# Mutating a nanobody against bacterial thioredoxin

The target was bacterial thioredoxin: MVLKFTDANFEDEVINSDMPVLVDFWAEWCGPCRMIAPIIERLAIDYLGQVKVGKLNVDENRETAIALGIMSIPTVMIFKDGKVLDTIIGYQPENVFREKIEKALKK

The starting nanobody, numbered sequentially along its chain, was: QVQLQESGGGLVQAGGSLRLSCAASGSGSSIKSAGWYRQAPGKQRELVAVITLKGTRYADSVKGRFTISRDNAKNTVYLQMDSLRPEDTAVYYCNALVDHYVPAYYWGQGTQVTVSS

Modelled complex:
């Protein structure tokens, strides 16, 4: 359900995607990252077929995080047509993620 | 606020050794992962070594000669550089993911390493 994005597959899976992509930038030791994980899992289920939902571990995939200018974690980015449409920094309640996904689906 | 302080650079003859240090400031801060990068004049910055909770990774050009390590009690990451070559001459930068209130990336200001033949 929640896809695994890496430095190796990011271009194909995220940039070249035909649908919007939500990417959760996280690390295993990051407490606030774990707080949003259930939200990300629910979004992956609820938007299956409409939005590609995945996560990228920033300890293992530093090139992508640096290239995108990730300054802190958790950060969630929503991509559409290969461009960053929205960025969500830190813990946010689930409705914030849903509002931004719905915007991406209408644009 | 968190800052990274690099030290240990300098002038050394080919075949010599240097040890770089990257220490994070800030009471209660903790380096979780770090990388050393280098940039020679006229070249793009390149990855040298990375240390995470799961292990280490090295650029092919330094494998077997450089060792990245850390000392959690000192909140410091090291790069031991052995068998230095003139092509290792560069400014070396530390980049660390530091856990301090908000987990964030930090860059050091850089330390010059010059290897003479």

All structures and effects described here are computed predictions that have not been verified by experiment.

## K32I and P103A

This design was predicted to bind far worse than the starting nanobody. Binder K32 in CDR1 and P103 in CDR3 had both rested against target W29, and P103 also touched target I73 and made a backbone hydrogen bond with it. The mutant could not be placed reliably. Disturbing two neighbors of W29 may have been costly, but their effects could not be separated.

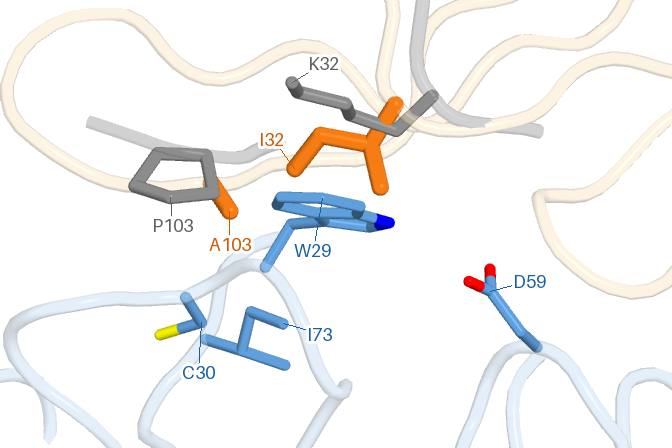
P103A and K32I near target W29, C30, D59 and I73, with old side chains in gray, new ones in orange and target residues in blue. Only one of the repeated predictions is pictured each time, with dashes for its possible hydrogen bonds; only those that persist from model to model count as bonds in the text.

## K54Y and P103K

Binding was predicted to be far worse with this pair. Binder K54 in CDR2 had formed salt bridges with target E28 and E60, which a neutral tyrosine cannot do. The new lysine at 103 put a long, charged side chain where proline had met the hydrophobic target residues W29 and I73. Either change could explain why no dependable complex emerged.

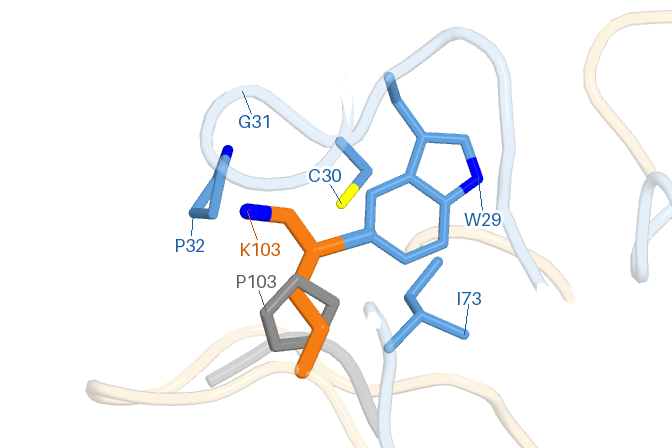
P103K beside target W29, C30, G31, P32 and I73.

## S33Y and V50E

Together, these mutations were predicted to bind worse. Binder S33 in CDR1 had hydrogen bonded to target D59 and R62, while V50 in CDR2 lay against R62. A glutamate might in principle pair with that arginine, but the position of the mutant was too uncertain to show such a bridge. The working design remained the starting sequence.

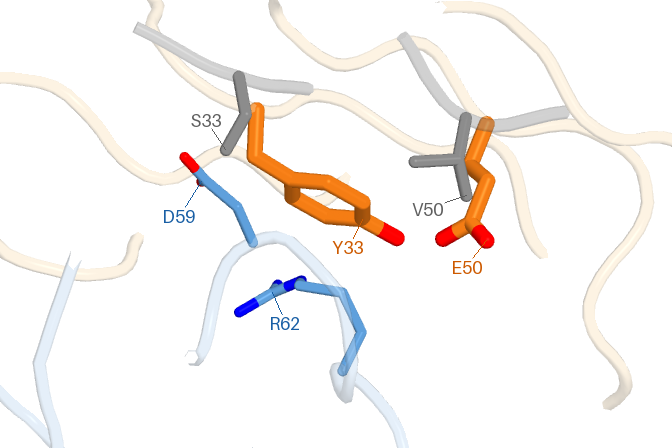
S33Y and V50E with target D59 and R62.

## G35R and T52R

The double arginine design was predicted to bind far worse. Binder G35 in CDR1 had only grazed target R62, and T52 in CDR2 had sat against target D59. No convincing arrangement was found. Despite the acidic residues nearby, two long cations may have crowded the site or been repelled by R62.

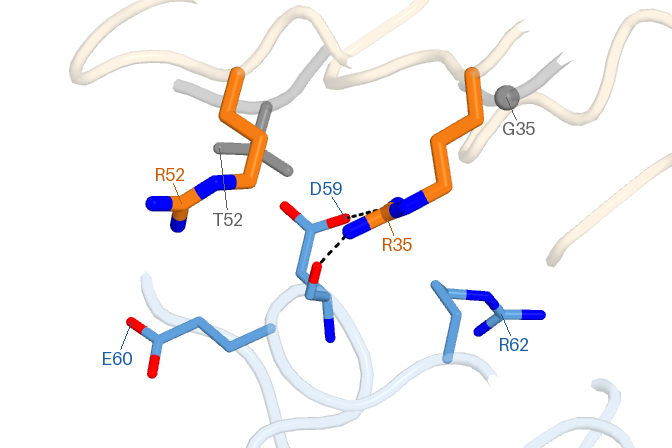
G35R and T52R near target D59, E60 and R62.

## K32M

On its own, K32M was predicted to bind worse. The binder's lysine had leaned on target W29, and methionine offers a similarly flexible chain without the charge. That is ordinarily a reasonable partner for tryptophan, yet this design had no trustworthy placement, and the contacts did not explain the decline.

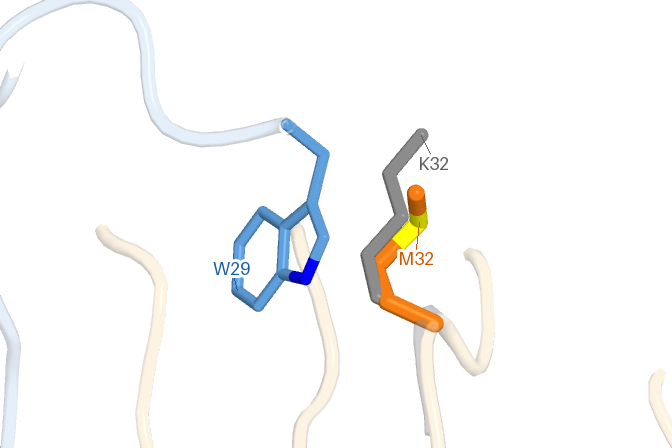
K32M next to target W29.

## S33Y

The prediction for S33Y alone was far worse binding, with no well-defined complex. Binder S33 had reached target D59 and R62 with a very short polar side chain. Tyrosine keeps a hydroxyl but holds it at the far end of a bulky ring, so it probably could not make those hydrogen bonds in the same space.

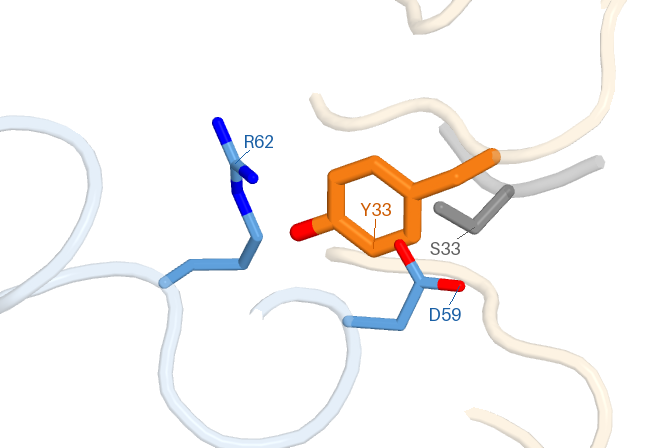
S33Y beside target D59 and R62.

## N95E

This design was predicted to bind far worse. Binder N95 in CDR3 had hydrogen bonded to target R62, including through a backbone contact, and the glutamate version did not settle into a credible position. Opposite charges alone were evidently not enough in the model. The extra length may have spoiled a geometry that suited asparagine.

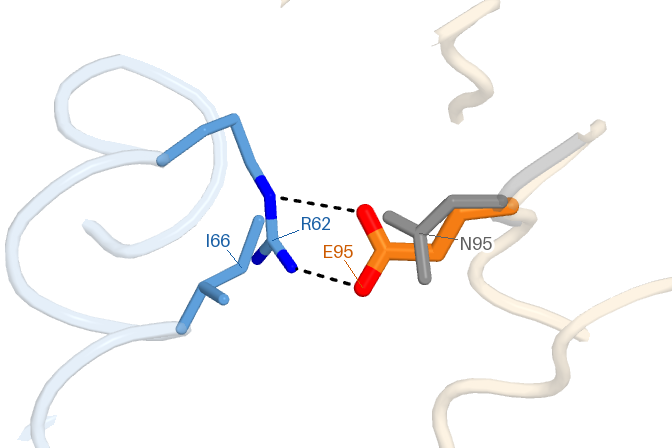
N95E near target R62 and I66.

## P103G

P103G was predicted to bind better and became the working design. Glycine gave up the proline's packing against target W29 and I73 but kept the backbone hydrogen bond with I73. Elsewhere, binder framework residue Y37 came against target E63. Binder S33 lost its hydrogen bond to target D59, V50 its contact with R62, and Y105 its hydrogen bond to the V58 backbone.

The gain was not obvious from these contacts. Glycine can adopt backbone angles that other residues cannot, so it may have let CDR3 lie more comfortably along the target.

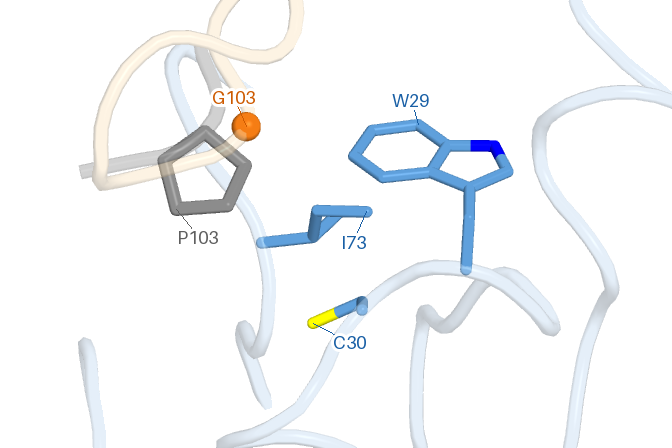
P103G with target W29, C30 and I73.

## K32Y and T52S

Compared with the new working design, this pair was predicted to bind far worse. Binder K32 had contacted target W29, and T52 had contacted target D59. Tyrosine added a rigid ring at the first site, while serine removed a methyl group at the second. Crowding or lost packing were both plausible, but the mutant's placement was too doubtful to tell.

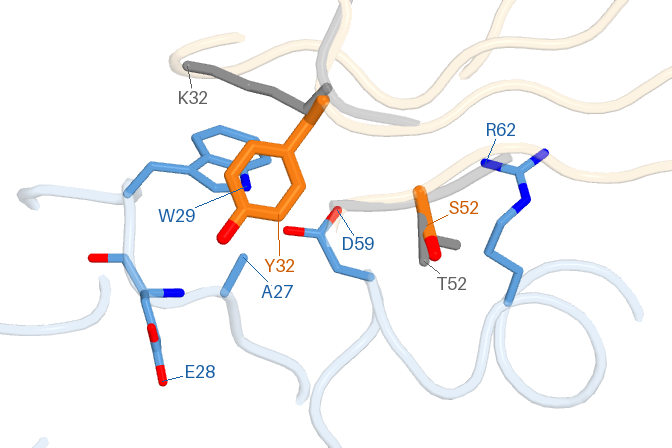
K32Y and T52S, laid onto the earlier design's pose, near target A27, E28, W29, D59 and R62.

## S33L and N95Q

Far worse binding was predicted here, and no reliable complex formed. Binder S33 and N95 had both hydrogen bonded to target R62, with N95 also touching target I66. Leucine has no polar side-chain group, and glutamine carries the amide one carbon farther out. The result fitted the idea that R62 needs short polar partners, although neither mutation was tested alone.

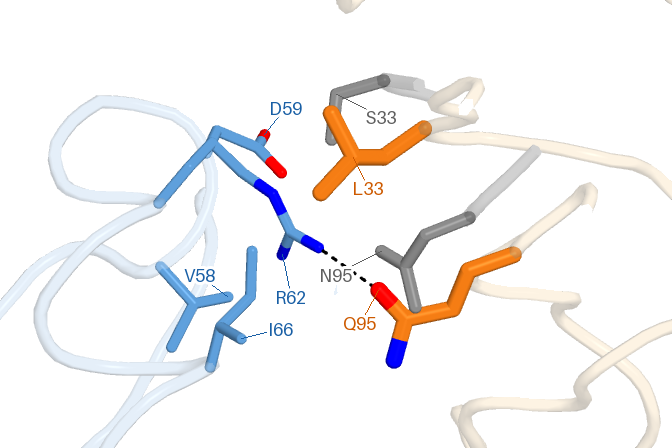
S33L and N95Q among target V58, D59, R62 and I66.

## K32M and Y105F

This combination was predicted to bind better, and both mutations entered the working design. Binder M32 lay against target W29, as the lysine had. In CDR3, Y105 had touched target A65, I70 and M71, whereas F105 touched V58, A65 and I70, keeping the backbone hydrogen bond with M71. Binder S33 regained its hydrogen bond to target D59, V50 returned to R62, and Y37 met I66.

Removing the tyrosine hydroxyl plausibly suited this hydrophobic patch. K32M alone had been unfavorable in the starting sequence, which pointed toward Y105F, but the background now included G103 and the credit could not be assigned.

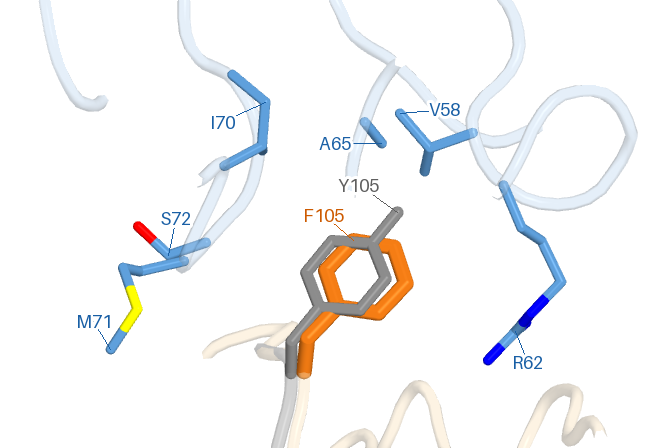
Y105F with target V58, R62, A65, I70, M71 and S72.

## Y101P and V102G

The design with these two CDR3 mutations was predicted to bind better, and both were carried forward. Neither binder Y101 nor V102 had held a consistent contact with the target. Afterward, P101 brushed target P32, and G102 lightly touched W29, C30, P32 and I73. Binder F105 added a contact with target M71, while Y37 lost its packing against E63, K54 against E60, and A104 against S72.

Such faint new contacts hardly explained the gain. Proline followed by glycine often favors a tight turn, so a better loop shape was a reasonable guess.

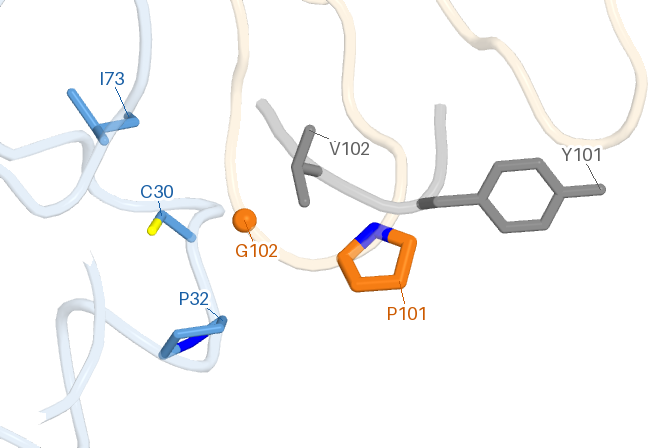
V102G and Y101P near target C30, P32 and I73.

## F105Y

Restoring the tyrosine was predicted to make binding worse. Binder F105 had nestled against target V58, A65, I70 and M71. Y105 kept I70, M71 and the backbone hydrogen bond with M71, but lost V58 and A65. This single change isolated the hydroxyl, which probably kept the ring from seating as well in the nonpolar patch. The working design kept F105.

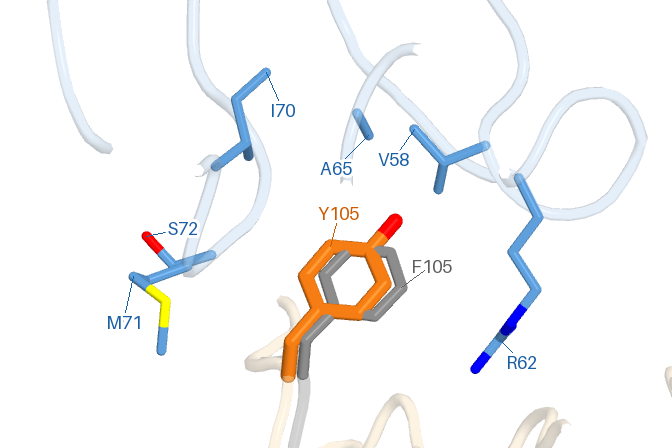
F105Y with target V58, R62, A65, I70, M71 and S72.

## G35L and G103S

Replacing these two glycines was predicted to give far worse binding. Binder G35 had been at the edge of target R62, and G103 had made the backbone hydrogen bond with target I73. The mutant could not be positioned with any certainty. Leucine may have been too large near R62, or serine may have restricted the CDR3 backbone.

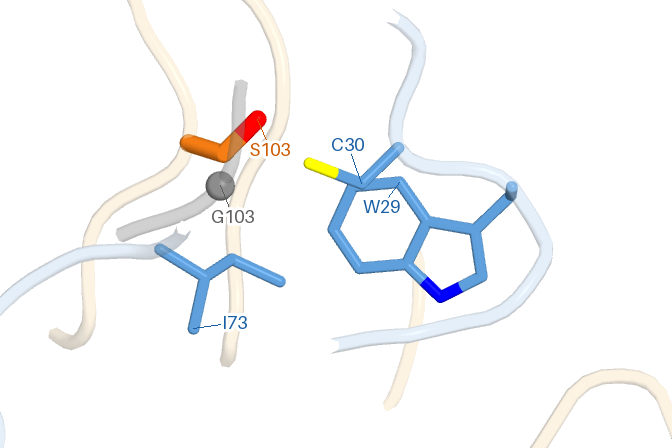
G103S beside target W29, C30 and I73.

## A34R and R57Y

This pair was predicted to bind far worse, leaving no clear complex. Binder A34 in CDR1 had made only glancing contact with target R62. Binder R57 in CDR2, originally bridged to target E63, by now just skimmed E60. Those slight contacts explained little, although a large cation near R62 or a disturbed nanobody fold could have contributed.

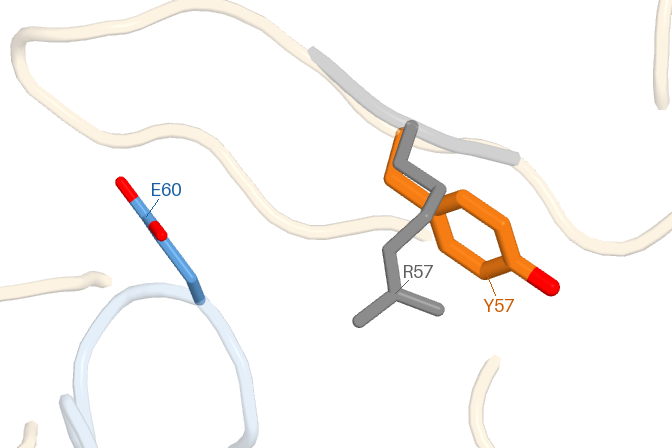
R57Y, laid onto the earlier design's pose, near target E60.

## R57E

With R57E alone, the nanobody was predicted to bind worse. The arginine's light contact with target E60 disappeared, the glutamate found no lasting partner, and binder Y37 lost a hydrogen bond to target E63. Reversing the charge near these acidic residues probably turned a loose attraction into repulsion.

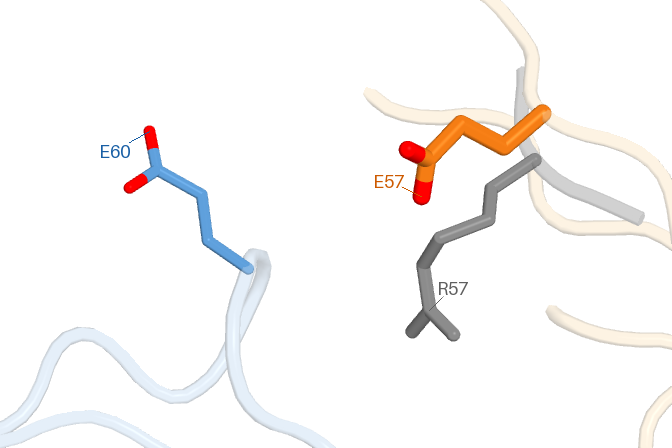
R57E near target E60.

## M32F and L97Y

These aromatic substitutions were predicted to bind far worse. Binder M32 in CDR1 and L97 in CDR3 had both pressed against target W29, and the mutant had no dependable placement. Aromatic rings can stack with tryptophan, but two at once may have overfilled a space that aliphatic chains fitted.

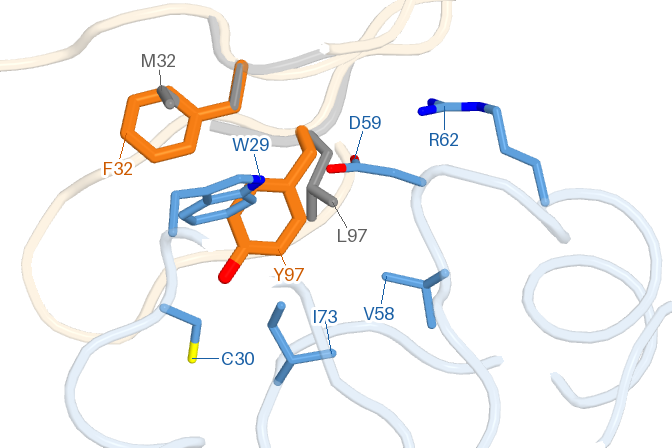
L97Y and M32F among target W29, C30, V58, D59, R62 and I73.

## The final design

The best design carried K32M, Y101P, V102G, P103G and Y105F: QVQLQESGGGLVQAGGSLRLSCAASGSGSSIMSAGWYRQAPGKQRELVAVITLKGTRYADSVKGRFTISRDNAKNTVYLQMDSLRPEDTAVYYCNALVDHPGGAFYWGQGTQVTVSS

It was predicted to bind far better than the starting nanobody, with moderate confidence in the modelled interface.

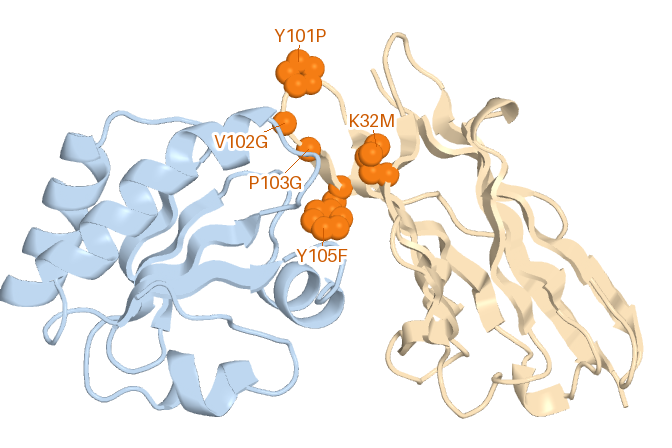
The whole final complex, with the target in pale blue, the binder in pale orange and the side chains that differ from the start as orange spheres.

## What this target wants from a binder

The predictions favored phenylalanine over tyrosine at binder 105, against target V58, A65, I70 and M71. They also favored glycine at 103, preceded by P101 and G102, which were only tested as a pair. Backbone hydrogen bonds from binder 103 to target I73 and from 105 to M71 persisted through every improvement.

Around target R62, the predictions favored the short polar binder residues S33 and N95, with V50 alongside and T52 against target D59. Target W29 was surrounded by binder M32, L53, L97 and D99, although methionine was never shown to beat lysine by itself. Binder K54 paired with target E28 and E60. From the framework, Y37 and L47 met target E63, and Y37 and W107 met I66.

The clearest changes to avoid were tyrosine at binder 33, glutamate at 57 or 95, and the hydroxyl at 105. Larger residues at 34 or 35, and aromatic rings at 32 or 97, were also disfavored, but only in paired mutations, so those warnings are less certain.